The target was a tetrapyrrole biosynthesis glutamyl-tRNA reductase dimerisation domain-containing protein from the Parcubacteria group.

Target sequence: MPTQIEQDILKELGIDSLPPERQEEVLTAMTEAVLKRIILRLVETLADEKRTQLEEVGHSGDSAKISQFLADNIPNYEELVREEAVKFKKDMQIMVDGLLA

Starting nanobody, numbered sequentially along the chain: QVQLQESGGGTVQPGGSLKLSCSAAPEISSSIKVMGWFRQAPGQEREFVAGIQLLFGPTYYADSVKGRFTISRDNAMNAVYLQMNSVKAEDTAVYYCAAQTRDGLFIRTGEIDYWGQGTQVTVSS

The predicted pose of the binder on its target:
């Protein structure tokens, strides 16, 4: 059973009437896309000399090291993540509306 | 082996506060991407309460707890907390910690890899 968050997102996108397997595909693709946009936003915020360090830490897969790196180098990174998630939601709604039209 | 360990449950008066903790065993902590809390009252289905994406920090809440509960994570990214404020009788339940290794912005029930054993929260006067 989808979580309340998943149900809210599906309803906001106007796809809650699609078959469950289609809903799952959209949620998966959306989640992957927003994470990539968040990473891009954070990379663009870093000074050039720090971007290589982020890639190395990111490849380690160690969330604590990545979080510490972001906190040390982008003190407001959680706020930037929140902003990007809001922007992505708006862009996704526009795209879904275009597809269903 | 216990992979997620909840603590902090107990009895609290209506309007009171309680803080739950969940720690991940070292052998799984680096693989966990999203964590959350679910709860189950007697005779009810287990329901979502709150979730957090560990690396980036976005949080999500069920409507029934918005403004009253806060999920947070520790700096080591191997524990999460649920601060329960302004508790009500309907918050009485066993609270379960859940962890997902597949990355995502929010916790997805079908992707949960680990569940805790649960901790009882009882709201009574």
């Amino acid at each position: 059973m989808p979580t309340q968050i998943e149900q809210d997102i599906l309803k906001e996108l106007g796809i809650d009437s699609l078959p469950p397997e289609r809903q799952e595909e959209v949620l998966t693709a959306m989640t992957e896309a927003v994470l990539k946009r968040i990473i891009l936003r954070l990379v663009e915020t870093l000074a050039d000399e720090k971007r290589t360090q982020l890639e190395e830490v990111g490849h380690s897969g160690d969330s604590a090291k990545i979080s510490q790196f972001l906190a040390d180098n982008i003190p407001n990174y959680e706020e930037l993540v929140r902003e990007e998630a809001v922007k992505f939601k708006k862009d996704m709604q526009i795209m879904v509306d275009g597809l269903l039209a | 082996q216990v992979q997620l360990q909840e603590s902090g449950g107990g009895t609290v008066q209506p309007g009171g506060s309680l803080k739950l903790s969940c720690s991940a065993a070292p052998e799984i902590s680096s693989s966990i991407k999203v964590m959350g809390w679910f709860r189950q009252a007697p005779g009810q289905e287990r329901e979502f309460v709150a979730g957090i994406q560990l690396l980036f920090g976005p949080t999500y809440y069920a409507d029934s707890v918005k403004g009253r509960f806060t999920i947070s994570r520790d700096n080591a990214m191997n524990a999460v907390y649920l601060q329960m404020n302004s508790v009500k009788a309907e918050d009485t339940a066993v609270y379960y910690c859940a962890a997902q290794t597949r990355d995502g912005l929010f916790i997805r029930t079908g992707e949960i890899d680990y569940w805790g054993q649960g901790t009882q929260v009882t709201v009574s006067s």

All structures and binding effects here were computed rather than measured, and may be mistaken.

## Round 1

F56L in CDR2 was combined with F106M and I107M in CDR3. The starting binder had no reliable pose, so the old residues had no assignable contacts. The three substitutions weakened the predicted interaction. The variant's placement was also uncertain, leaving the loss unexplained, and the starting design remained the incumbent.

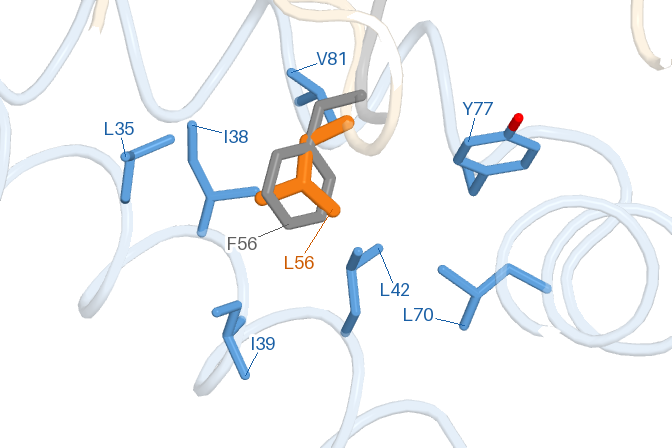
F56L near target Leu35, Ile38 and Leu42, with the old side chain gray, the new one orange and target residues blue. The close-ups each come from a single predicted structure, whose polar contacts are dashed; a bond that most other predictions lack is treated as absent in the text.

## Round 2

I32L in CDR1 and F106P in CDR3 replaced residues with no known partners. In their presence, predicted binding was diminished. Again no dependable pose emerged to suggest why, and both were dropped.

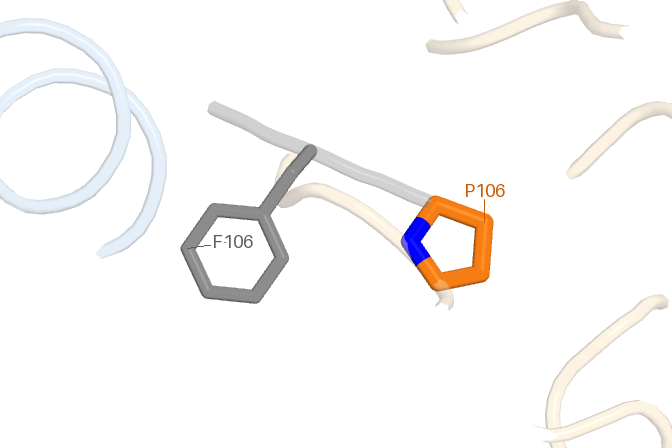
F106P, with the old binder laid onto the new pose and no target residue close enough to draw.

## Round 3

S30G in CDR1 and D103L in CDR3 were made on the same unplaced binder. The variant's modelled hold was stronger, and it became the incumbent. It had a credible pose, with Gly30 hydrogen-bonded to target Ser63, backbone to backbone, and Leu103 against target Leu35. Glycine's flexibility may have allowed that bond, and leucine plausibly suited a hydrophobic neighbor better than aspartate, but neither was tested alone.

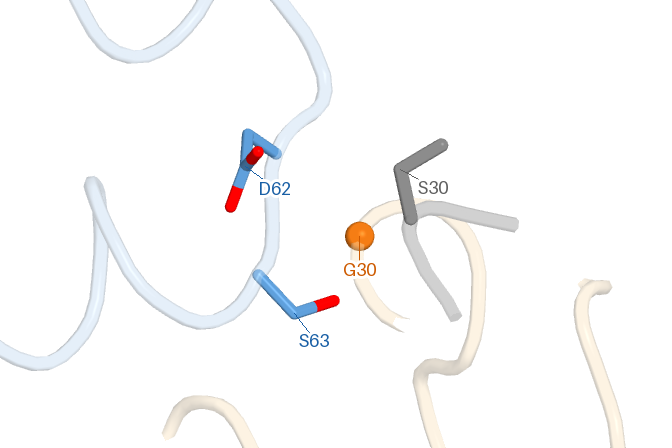
S30G beside target Asp62 and Ser63.

## Round 4

G57K changed a CDR2 glycine that grazed target Glu78, and I107L a CDR3 residue lightly touching target Thr3 and Glu6. The predicted effect was much weaker binding, and the pair was discarded. The pose became uncertain. Lysine might have crowded the loop despite the opposite charge nearby, though Leu107 could also have been responsible.

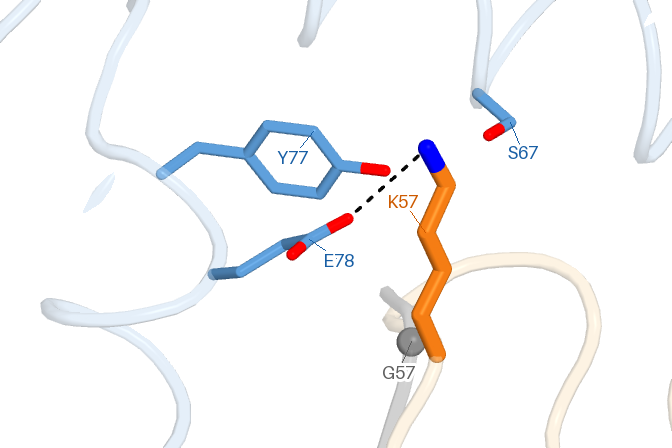
G57K near target Ser67, Tyr77 and Glu78.

## Round 5

L55V shortened a CDR2 side chain resting on target Ser63 and Ile66. It was classed as enhancing predicted affinity and was carried forward. Valine kept both partners, so the smaller side chain may simply have fitted this helix more comfortably.

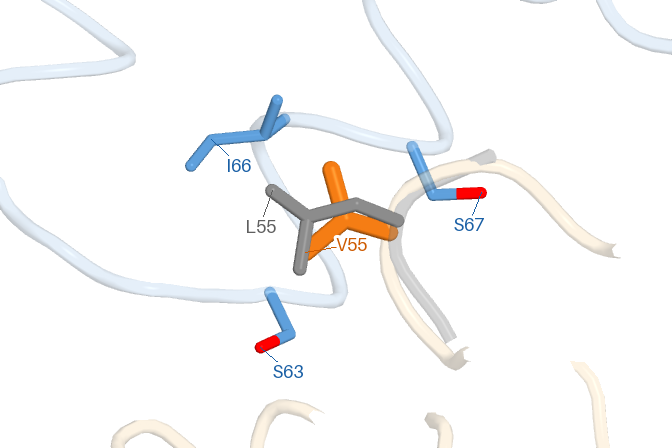
L55V with target Ser63, Ile66 and Ser67.

## Round 6

K33L, V55I and R108N spanned all three CDRs. Lys33 had hydrogen-bonded to the backbone of target Gly61, and Val55 had rested on target Ser63 and Ile66. Arg108 had formed salt bridges with target Glu6 and Glu24 and a hydrogen bond to Thr28.

Together they greatly weakened the computed interaction and were rejected. No reliable pose remained. Short, neutral asparagine could not replace arginine's salt bridges, making it a reasonable but unproven suspect.

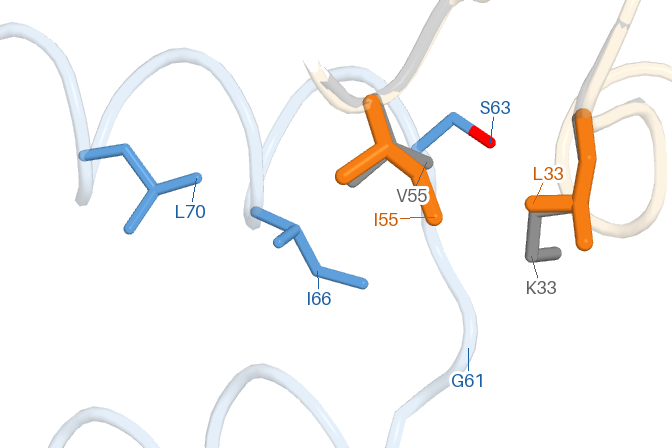
V55I and K33L near target Gly61, Ser63 and Ile66, with the variant laid onto the earlier design's pose.

## Round 7

L103R put a charge on the CDR3 residue lying against target Leu35. With it, binding appeared diminished in the model, and leucine stayed. Arg103 still packed on Leu35 and added a salt bridge to target Glu32, while binder Arg73 and the Val55 backbone gained hydrogen bonds to target Tyr77. However, binder Leu105 lost its contact with Leu35. The polar gains may not have repaid the disturbed packing.

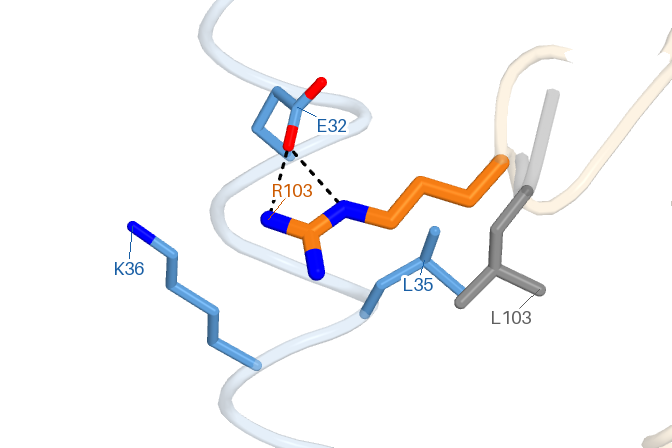
L103R with target Glu32, Leu35 and Lys36.

## Round 8

V55L restored leucine at the contact with target Ser63 and Ile66, while L103S removed the leucine against target Leu35. The variant's predicted hold was far weaker, and the incumbent stood. Its placement was unreliable. Leu55 had been compatible with a pose earlier, so the small, polar Ser103 probably contributed.

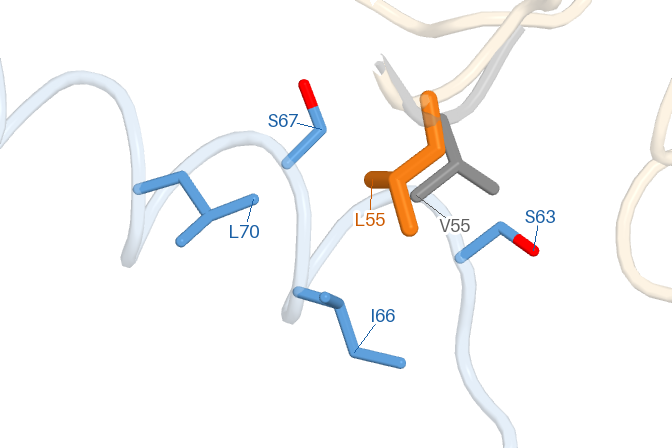
V55L with target Ser63, Ile66, Ser67 and Leu70.

## Round 9

K33M, P58L and G110S changed one residue in each CDR. Lys33 had bonded to the target's Gly61 backbone, Pro58 had rested on target Val81, and Gly110 had lacked a steady partner. The expected effect was stronger binding, and all three were kept.

Met33 packed on target Gly61 and Ser63, Leu58 reached both Val81 and Arg82, and Ser110 hydrogen-bonded to target Glu24. The Val55 backbone also bonded to target Tyr77. Broader packing and added hydrogen bonds may have outweighed binder Glu111 coming close to the like-charged Glu24.

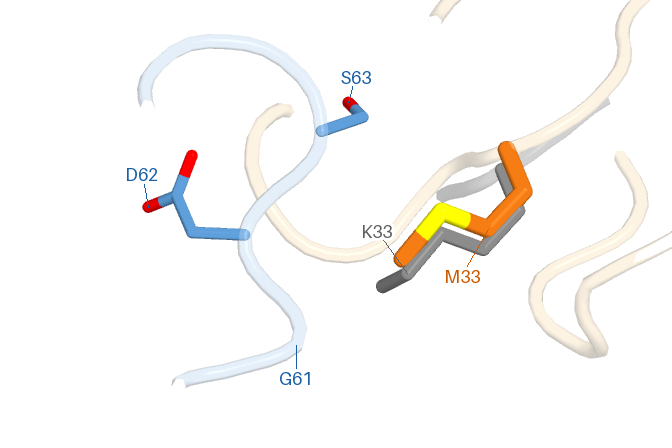
K33M beside target Gly61, Asp62 and Ser63.

## Round 10

Q53N shortened a CDR2 residue with no steady target contact. F106V removed a CDR3 ring that had packed on target Ile5, Glu6, Ile9 and Thr31. The pair was predicted to enhance affinity and entered the incumbent.

Neither new residue touched the target consistently, and both the Val55 bond to target Tyr77 and the Leu105 contact with target Leu35 disappeared. Binder Glu111 no longer sat close to target Glu24, possibly easing repulsion, but the contacts otherwise left the gain unexplained.

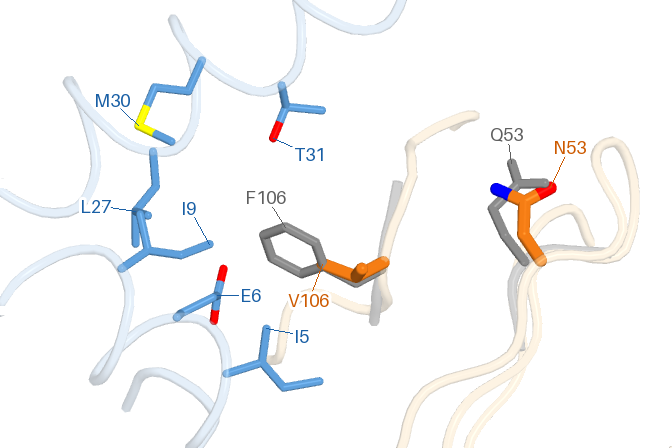
F106V and Q53N, with target Ile5, Glu6, Ile9 and Thr31.

## Round 11

L103Y enlarged a CDR3 residue that by then only brushed target Leu35. It sharply weakened the predicted interaction and was not kept. Tyrosine touched Leu35 just as lightly, and binder Met77 gained a contact with target Ala64. The contacts did not account for so large a loss, though the ring may have fitted the loop poorly.

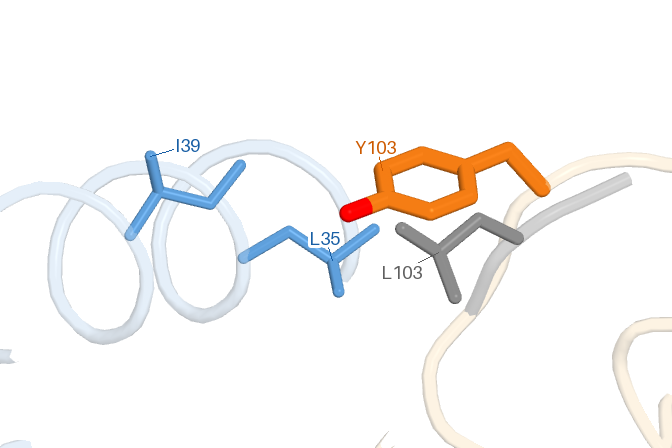
L103Y near target Leu35 and Ile39.

## Round 12

F56D replaced the CDR2 ring nestled among target Leu35, Ile38, Leu42, Leu70 and Val81. T109Y replaced a CDR3 threonine hydrogen-bonded to the backbone of target Met1. In their presence, modelled binding was greatly diminished, and both were dropped. The binder could no longer be placed reliably. Burying aspartate among hydrophobic side chains would be costly, although Tyr109 may have shared the blame.

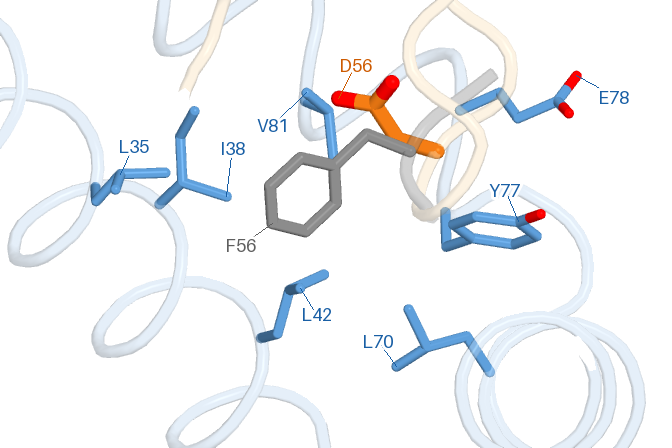
F56D among target Leu35, Ile38, Leu42, Leu70 and Val81, with the variant laid onto the earlier design's pose.

## Round 13

G57Y added a ring where CDR2 had just skimmed target Glu78. The variant's computed hold was weaker, so glycine stayed. Tyr57 packed on Glu78, the Val55 backbone regained its bond to target Tyr77, and Arg108 reached target Thr31. Since added contacts did not help, and the Lys57 variant had also lost, the loop may have needed glycine's backbone freedom.

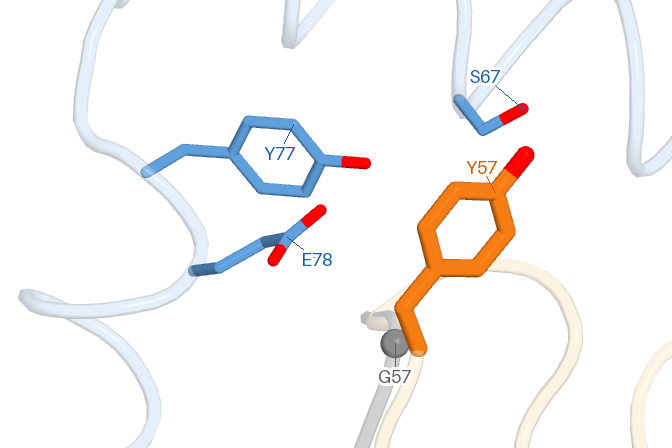
G57Y with target Ser67, Tyr77 and Glu78.

## Round 14

L54G removed a CDR2 side chain in marginal contact with target Ser63 and Ser67. The likely effect, as predicted, was much weaker binding, and the incumbent was retained. Gly54 still grazed Ser67. So small a contact change explained little; leucine may instead have braced the loop carrying Val55 and Phe56.

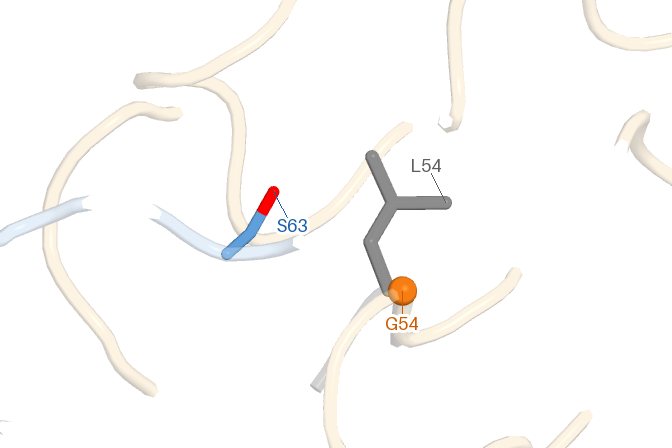
L54G near target Ser63.

## Round 15

F56E, L58R and Y60R introduced charges along CDR2. Phe56 had occupied the target's hydrophobic pocket between Leu35 and Val81, Leu58 had lain on target Val81 and Arg82, and Tyr60 had brushed target Ile5. The set was classed as strongly reducing predicted affinity and was rejected. No trustworthy pose survived. Glu56 presumably faced the same burial cost as aspartate, and Arg58 may have repelled Arg82.

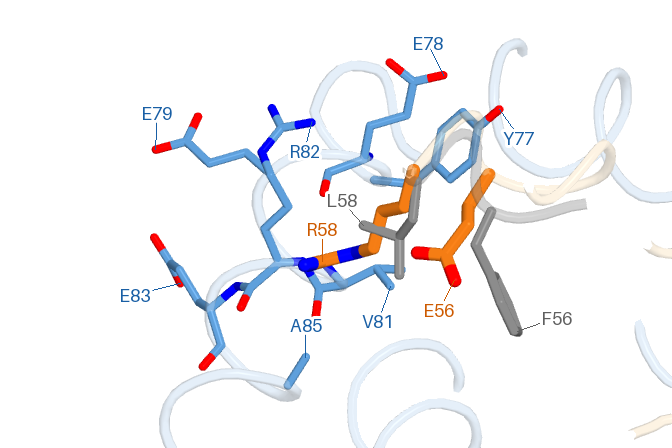
F56E and L58R near target Tyr77, Val81 and Arg82, with the variant laid onto the earlier design's pose.

## Round 16

I32L and M33K altered CDR1, where the Ile32 backbone had bonded to target Ser63 and Met33 had packed on target Gly61 and Ser63. They left the predicted interaction about the same, and the incumbent stayed. Leu32 kept the backbone bond, while Lys33 traded packing for a hydrogen bond to the Gly61 backbone. The two arrangements seemed comparable, hinting that Met33 had not driven the gain in round 9.

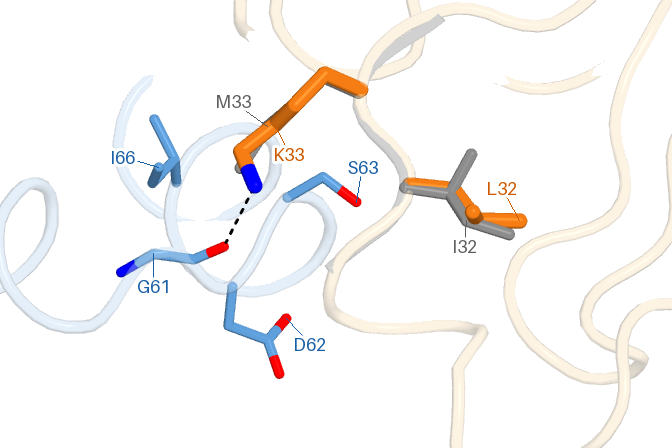
M33K and I32L with target Gly61, Asp62, Ser63 and Ile66.

## Round 17

L58N replaced the CDR2 leucine on target Val81 and Arg82, and G104L a CDR3 glycine grazing target Thr31 and Leu35. With both present, predicted binding was diminished, and neither was kept. Asn58 made no steady contact, and Leu104 gained none. Binder framework residues Phe38 and Phe48 also lost their packing on target Thr3 and Ile5, respectively. Reduced hydrophobic contact was the probable cause.

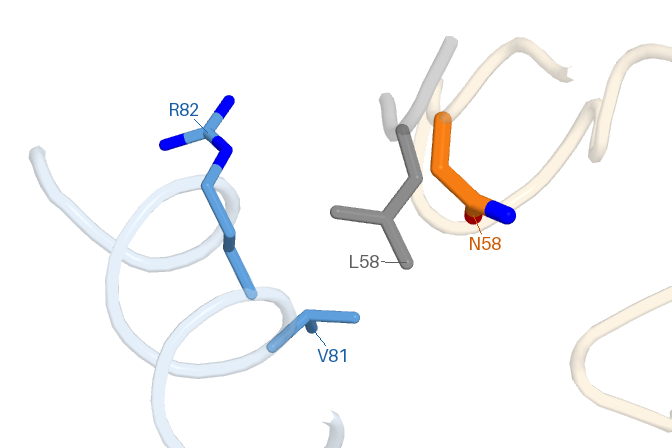
L58N near target Val81 and Arg82.

## What the predictions favor

The best design came from round 10 and carried S30G, K33M, Q53N, L55V, P58L, D103L, F106V and G110S. It had a confidently modelled interface and was predicted to bind far better than the start.

Final sequence: QVQLQESGGGTVQPGGSLKLSCSAAPEISGSIMVMGWFRQAPGQEREFVAGINLVFGLTYYADSVKGRFTISRDNAMNAVYLQMNSVKAEDTAVYYCAAQTRLGLVIRTSEIDYWGQGTQVTVSS

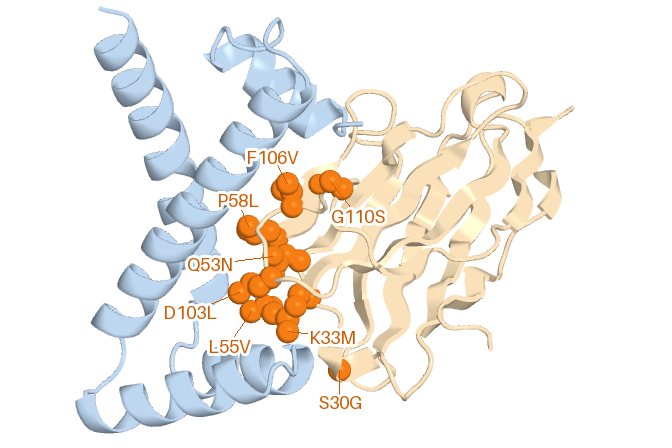
The final complex, with the target pale blue, the binder pale orange and side chains differing from the start as orange spheres.

The predictions favored a hydrophobic center, with binder Phe56 among target Leu35, Ile38, Leu42, Leu70 and Val81. Around it, compact Val55 met target Ile66, Leu58 covered target Val81 and Arg82, and Leu105 lay on target Val34 and Ile38. Framework Phe38 and Phe48 covered the target's N-terminal segment.

Polar anchors surrounded this center. The target's acidic residues suited arginine, with binder Arg108 pairing with Glu6 and Glu24, and Arg102 with Glu32. Binder Ser110 bonded to target Glu24, Thr109 to target Met1 and Asp63 to target Gln4. The backbones of binder Gly30 and Ile32 held target Ser63.

The models also favored keeping binder Leu54, Gly57 and Leu103, despite their light contacts. They argued against arginine or tyrosine at binder position 103 and bulk at 57 and, from combined substitutions only, against an acid at 56, polar residues at 58 or losing Arg108. Extra contacts alone did not ensure better predicted binding.